# Fitting a minibinder to a dehydrogenase surface

The binder covers a largely helical surface where leucine and methionine side chains lie among charged lysines and glutamates. This surface belongs to a D-isomer specific 2-hydroxyacid dehydrogenase NAD-binding protein from the Parcubacteria group.

Target sequence: MKTIALFQISGWEADYLKKKLETARLSVDVFGEGVDKASVSDYGRYDALSVFVGPQVSKEIIDKFSNLKLITARSTGFDHVDVVYARSKNIALGYVPNYGENTVAEFAMGLILTLTRKLYLGIDRIKEGEGFSFEGLEGFDLKEKTLGVVGAGRIGRHVIKMAKGFDMRVIAYDRNPKPEIAQELGFEYVSYDDLLKQSDIITFHVFYAPETHHIFNKSSLDKVKKGALIINTARGPVIETEALVLGLKKGIIGGAGLDVLEEEGVLKDEQGYWMRGANDDAKGVNMKTLLENHILFKMPNVVVTPHNAFNTREAKTRILDTDIANIASFFEKGAVQYPIP

Starting minibinder, 93 residues: LKKEDIDQDKAFRELKAYARSQGLTSSDKVLRKFVEVSVDLFFILNADDPNLTMQDFQNFLDEMQDLFVDFRRREIRNNPGGGATRLDYLFDQ

Computed backbone of the complex, before any changes:
């Protein structure tokens, strides 16, 4: 019987994986900690390990598992896994290529509605006992407004479909347009500049790469429709933080809904950053962006969420099902379903 | 109003005094860096305002001082052993 070690998992997720893998006739041990910190009594008994992001699955870690045949990552990213070394040891590698296309799209629509209807402000007014009043809460309808979708991939297409359900006019920019999809979903491809000029609401659904780094920047402020809303559930560096702060302060940008931020990792370890002093960072540029993020947090027309767009029971279950499929397929057929590229 | 018109040593002393009034301390190096970046941000964010005044800067500095206090309080809360035992006010001695 093959034995699997699951790291960085607990609660219902651990129960789910363990039951499914045991039904596939696999023995399972669960560790809440990362592979670098868990108290493992016998590394040599494990035929596979399953990890989440963060702790490095280094050469040194891999060597401890003397009988290891498979590493799976319960994530789309695998920078934490020494892929080259694992391959040199004939260890198979599986991952989760995608899981949350509808989930992230739903969250983006949620940010849009929160901003256009000032839901946060109204809710807080009642919770703080400030009176049963709608003063200052006037919003606008989505109906017949123009949504600019930057990136019409898997997530972007779900956003387009949902926006059409709100009777919005949808335009999109994509480096690789697919006219058949545009016709099917009822939207138009436009240039990025035309998207900026025409959109009442702009939402970003691109992968992060050199060509999408700061695709929204200070020069974009000259082109956007005054009062446009900016939505980002993609990656922080897609939007230049300074451009966003400038646009909001000048009233060029009417509001922002942000699930991701530049220097997001520093925000998670902000305690350590301030204790080490500003000279441990990239020469004040990191401090400037960090302070700009905190300026955003205080703006009443800005909503920020803590990289939560993926976080539903259903999306997590799809991640776990993919991990199960990789593990079960490997031990049944000799290959994972979704190999790391 | 120009960046050269800002007395950054005065801004540093004001931030230090305000932090201490809130029961918080931090190293002079961190305080001076925070002031430096805050001044840079003020002029970046207001680059197109020909009528920028010292009162505009003071209003901005007040907001940044509150932001600094929020950072320090969160830092202490999230690292209770380190924050509580580090006696951060010693950096002001």

All structures and outcomes here are computed predictions, untested in the lab. Each design makes two mutations in the baseline, the best binder so far, so their effects are hard to separate.

## Helix 2 and the binder's tail

Do valine 37 to tryptophan and asparagine 79 to leucine make a stronger binder? Val37, in helix 2, rests against target Met287, Lys288 and Leu291; loop residue Asn79 meets target Gln271.

Result: No, predicted binding is weaker. No reliable pose emerges, perhaps because tryptophan overfills valine's space.

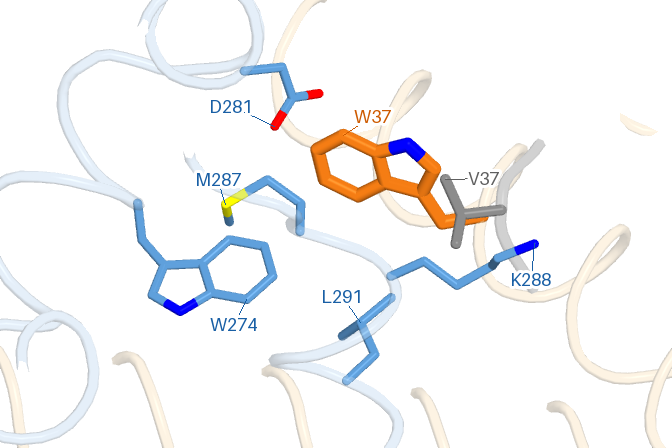
Valine 37 to tryptophan, old side chain gray and new orange, with target residues including Met287, Lys288 and Leu291 in blue. Each close-up shows one of several predicted models, with close polar atoms joined by dashes; the text counts only contacts that most of the models share.

With alanine 84 to tyrosine in a loop and phenylalanine 91 to alanine in helix 4, does the binder hold on as well? Neither original residue steadily touches the target.

Result: Yes, it is predicted to hold better, and becomes the baseline. The pose shifts, Ala91 grazes target Met287, and Tyr84 has no steady partner. These contacts don't explain the gain.

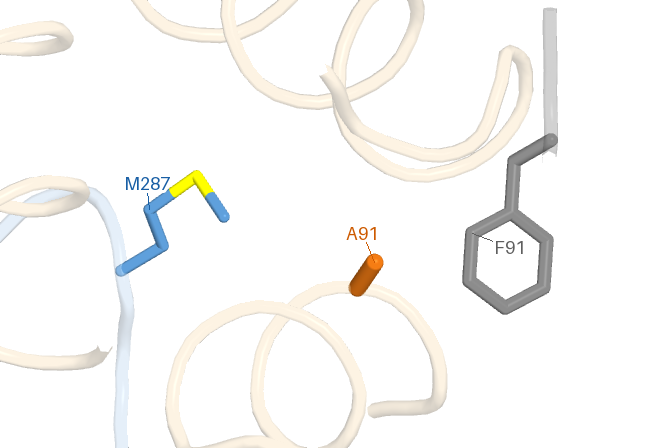
Phenylalanine 91 to alanine beside target Met287, with the old binder overlaid on the new pose.

Do valine 37 to isoleucine and tyrosine 84 to glutamate help or hurt? Val37 still meets target Met287, Lys288 and Leu291, while Tyr84 is unengaged.

Result: They hurt predicted binding. Ile37 loses target Lys288, suggesting that even one extra carbon fits poorly, though Glu84 may contribute.

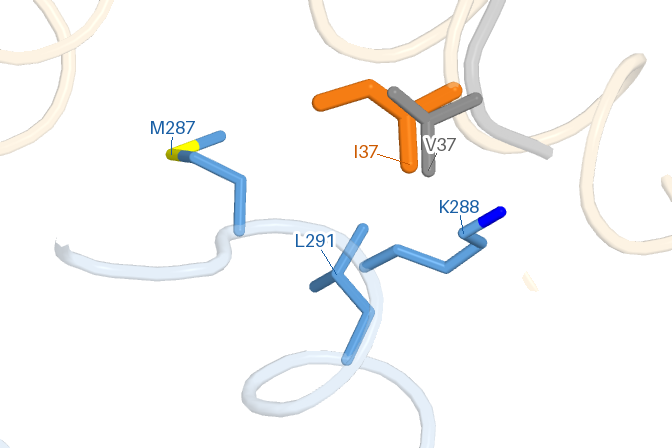
Valine 37 to isoleucine with target Met287, Lys288 and Leu291.

Do valine 37 to leucine and, in helix 3, methionine 64 to valine damage binding? Both original residues lean on target Leu291.

Result: They do; modelled binding suffers badly, with no dependable pose. Enlarging one side chain while shortening the other may spoil their shared packing.

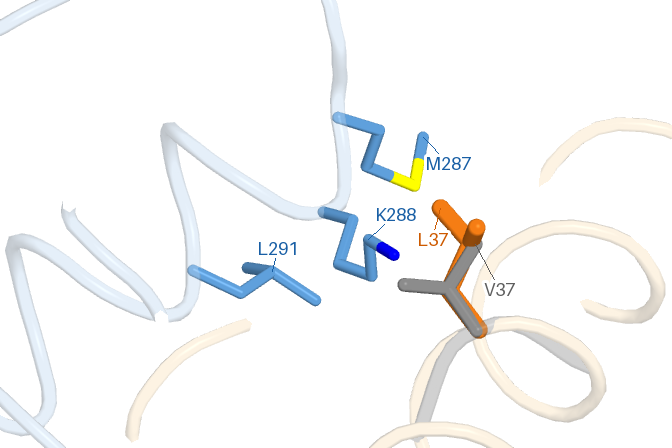
Valine 37 to leucine, overlaid on the earlier pose, with target Met287, Lys288 and Leu291.

What should we expect from serine 38 to phenylalanine and threonine 85 to aspartate? Ser38, in helix 2, brushes target Leu291; loop residue Thr85 has no lasting contact.

Result: Binding is expected to diminish. Phe38 packs against target Leu291, but the pose shifts, possibly to accommodate the ring.

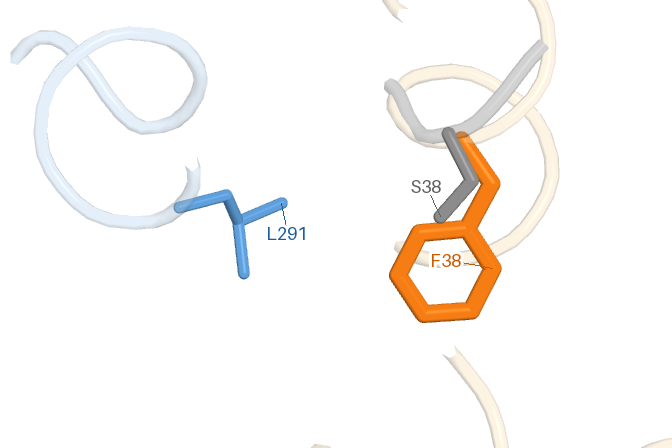
Serine 38 to phenylalanine beside target Leu291, with the old binder overlaid.

## Around target Met287

Do phenylalanine 34 to glycine and leucine 90 to alanine strengthen binding? Phe34, in helix 2, covers target Leu291; Leu90, in helix 4, meets target Val285 and Met287.

Result: No, the binder is predicted to be weaker. In a shifted pose, Gly34 only skims the target and Ala90 loses steady contact. Both mutations probably sacrifice hydrophobic burial, and glycine may also loosen the helix.

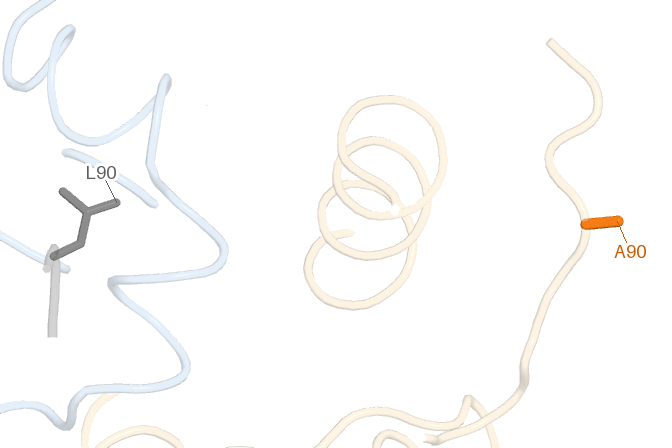
Leucine 90 to alanine, with the old binder overlaid on the new pose.

Does the grip survive arginine 86 to methionine and alanine 91 to leucine, both in helix 4? Arg86 lies against target Val266, and Ala91 grazes target Met287.

Result: No, the predicted hold is far poorer, with no reliable pose. Since the earlier gain included shrinking position 91, bulk there may obstruct docking.

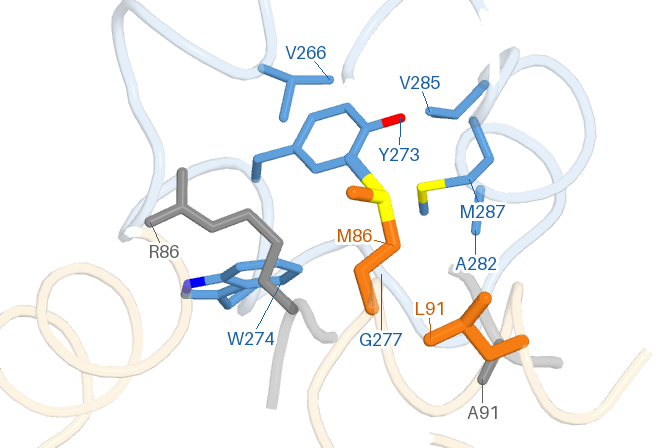
Arginine 86 to methionine and alanine 91 to leucine, with target residues including Val266, Trp274 and Met287.

Do lysine 33 to leucine and tyrosine 84 to phenylalanine help or hurt? Lys33, in helix 2, rests on target Met287; Tyr84 has no steady partner.

Result: They greatly hurt computed binding, leaving the pose uncertain. Branched leucine may substitute poorly for lysine's flexible chain, but the cause is unresolved.

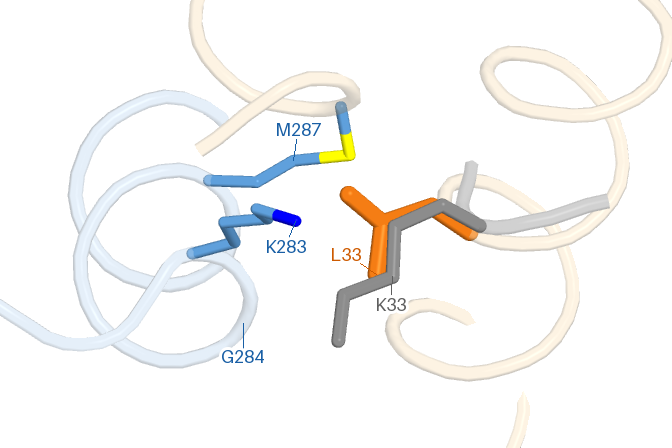
Lysine 33 to leucine with target Lys283, Gly284 and Met287.

## Helix 3 and target His294

Is binding damaged by isoleucine 44 to threonine and arginine 74 to isoleucine? Ile44, in helix 2, contacts target Glu242; Arg74, in helix 3, just reaches target His294.

Result: It isn't; predicted binding is about the same, and the baseline stays. Thr44 keeps target Glu242 and hydrogen-bonds to target Lys288, while Ile74 has no steady contact. Both mutations may be tolerated, or their effects may cancel.

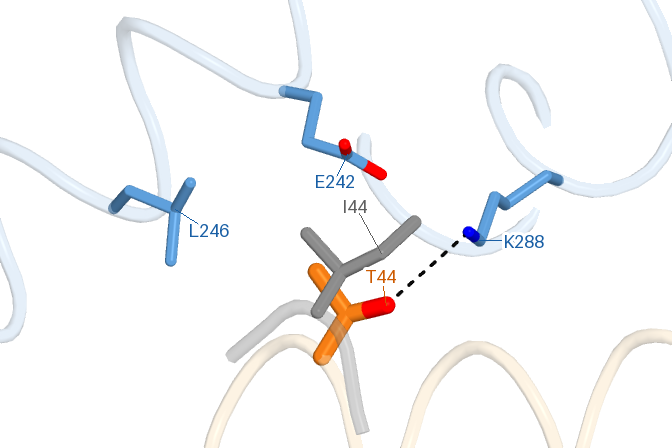
Isoleucine 44 to threonine with target Glu242, Leu246 and Lys288.

What is the expected effect of arginine 74 to lysine and leucine 90 to arginine? Arg74 brushes target His294, and Leu90 covers target Val285 and Met287.

Result: Weaker binding is expected. In a different pose, Lys74 makes a backbone hydrogen bond with target Gln271, and Arg90 has no steady partner. Charge probably suits leucine's nonpolar patch poorly.

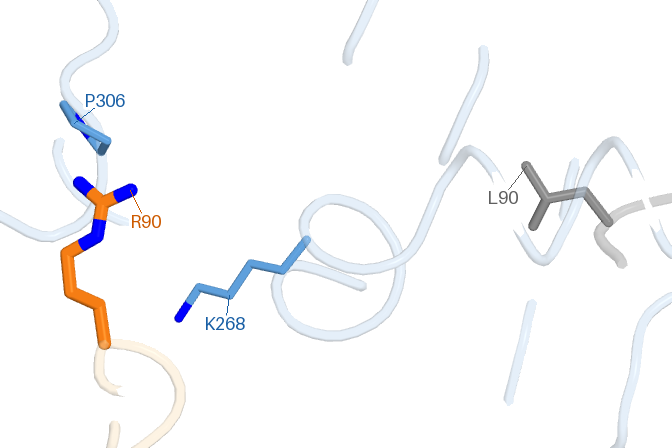
Leucine 90 to arginine with target Lys268 and Pro306, the old binder overlaid.

Do phenylalanine 71 to isoleucine and tyrosine 89 to isoleucine give a stronger binder? Phe71, in helix 3, contacts target Leu290, Leu291 and His294. Tyr89, in helix 4, meets target Ala278 and Ala282, hydrogen-bonding to the latter's backbone.

Result: Yes, predicted binding is stronger, making this the baseline. Ile71 meets target Trp274 and His294; Ile89 lacks steady contact. The pose shifts, and target Lys298 gains packing from binder Leu67 and a salt bridge from binder Asp70. Smaller side chains may let helix 3 settle better.

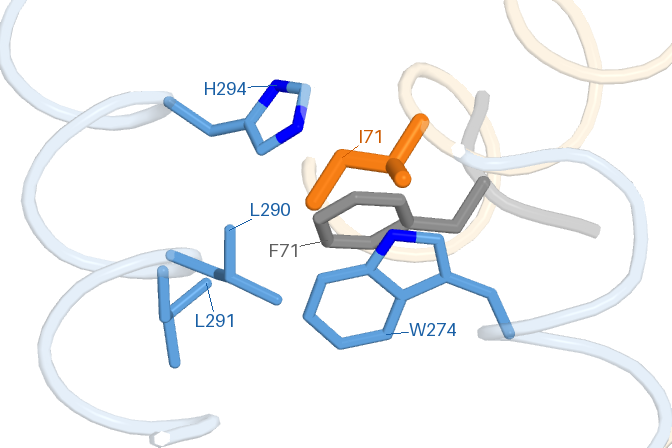
Phenylalanine 71 to isoleucine with target Trp274, Leu290, Leu291 and His294.

Does the binder hold as well after leucine 67 to isoleucine and arginine 74 to glutamate? Leu67, in helix 3, touches target His294 and Lys298; Arg74 now hydrogen-bonds to that histidine.

Result: Yes, the modelled hold is far better, and both mutations join the baseline. Ile67 adds target Ile295, which binder Phe60 and Met64 also reach as the pose shifts. Glu74 only grazes target His294. Broader hydrophobic packing plausibly helps, though the charge reversal could matter too.

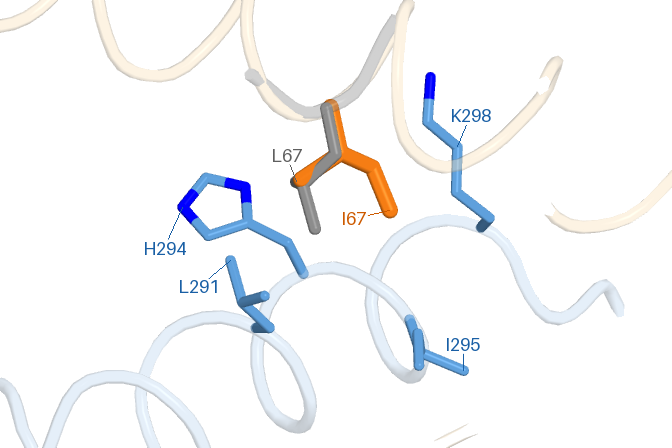
Leucine 67 to isoleucine with target Leu291, His294, Ile295 and Lys298, the old binder overlaid.

Do glutamate 63 to arginine and isoleucine 71 to lysine, both in helix 3, help or hurt? Glu63 skims target Lys298; Ile71 now sits against target Leu290 and His294.

Result: They hurt predicted binding severely. The pose shifts, Lys71 loses steady contact, and binder Asp70's salt bridge breaks. Added positive charge may be unwelcome near target Leu290 and Lys298.

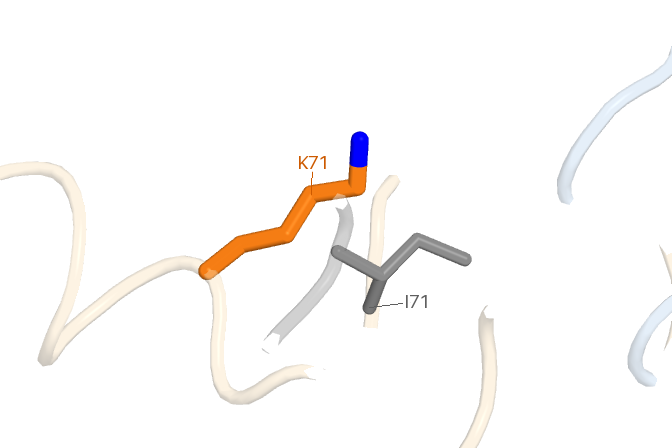
Isoleucine 71 to lysine, with the old binder overlaid on the new pose.

## The end of helix 2 and the face of helix 4

Do asparagine 46 to serine and leucine 90 to arginine damage binding? Asn46, in helix 2, hydrogen-bonds to target Lys249; Leu90 now covers target Asn286, Met287 and Leu290.

Result: They do; computed binding suffers greatly. The pose shifts and neither replacement keeps steady contact. Serine may be too short, and arginine again seems a poor substitute for leucine.

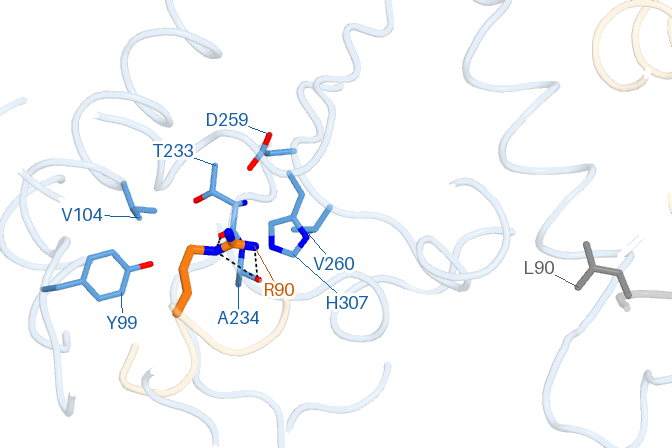
Leucine 90 to arginine with target residues including Tyr99, Asp259 and His307, the old binder overlaid.

What should follow from isoleucine 44 to phenylalanine and leucine 87 to lysine? Ile44 contacts target Glu242; Leu87, in helix 4, lightly touches target Met287 and Leu290.

Result: Binding is expected to fall sharply. Phe44 adds target Lys218 and Leu246, but the pose shifts: binder Phe60 loses target Ile295, and binder Leu90 loses target Asn286 and Met287. The ring or the new charge may displace more valuable packing.

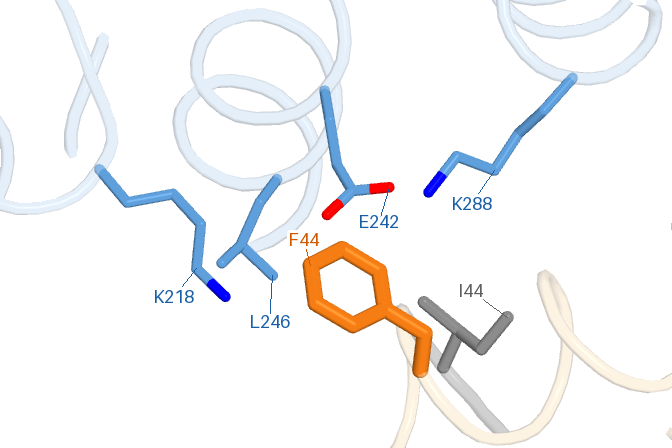
Isoleucine 44 to phenylalanine with target Lys218, Glu242, Leu246 and Lys288.

## The whole interface

The best design carries Ile67, Ile71, Glu74, Tyr84, Ile89 and Ala91. It ranks far above the start, with a confidently predicted interface.

Final sequence: LKKEDIDQDKAFRELKAYARSQGLTSSDKVLRKFVEVSVDLFFILNADDPNLTMQDFQNFLDEMQDIFVDIRREEIRNNPGGGYTRLDILADQ

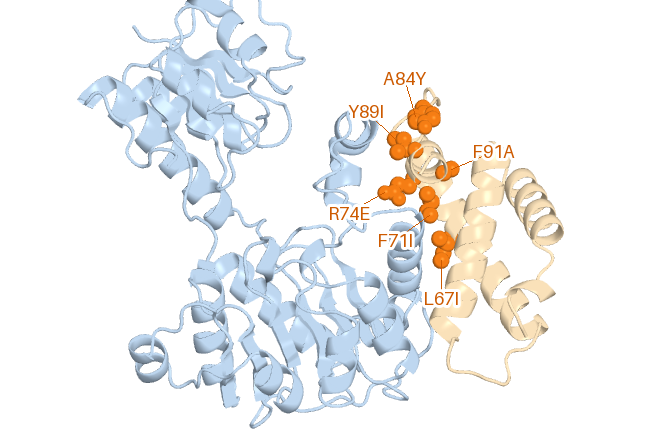
The final complex, target pale blue and binder pale orange, with side chains that differ from the start as orange spheres.

The predictions favor a hydrophobic binder face over target Met287, Leu290, Leu291 and Ile295. On the binder, that means compact valine at 37, isoleucines at 67 and 71, and substantial nonpolar side chains at Phe34, Leu41, Phe60, Met64 and Leu90. Binder Leu45 extends the packing to target Val245 and Leu246. Around this core, binder Asp48 and Asp70 pair with target Lys250 and Lys298, and binder Asn46 hydrogen-bonds to target Lys249.

Although paired mutations blur the blame, the predictions argue against enlarging binder positions 37, 38 or 91, trimming 34 or 90, and placing positive charge at 71, 87 or 90. They favor side chains that fit without costing packing elsewhere.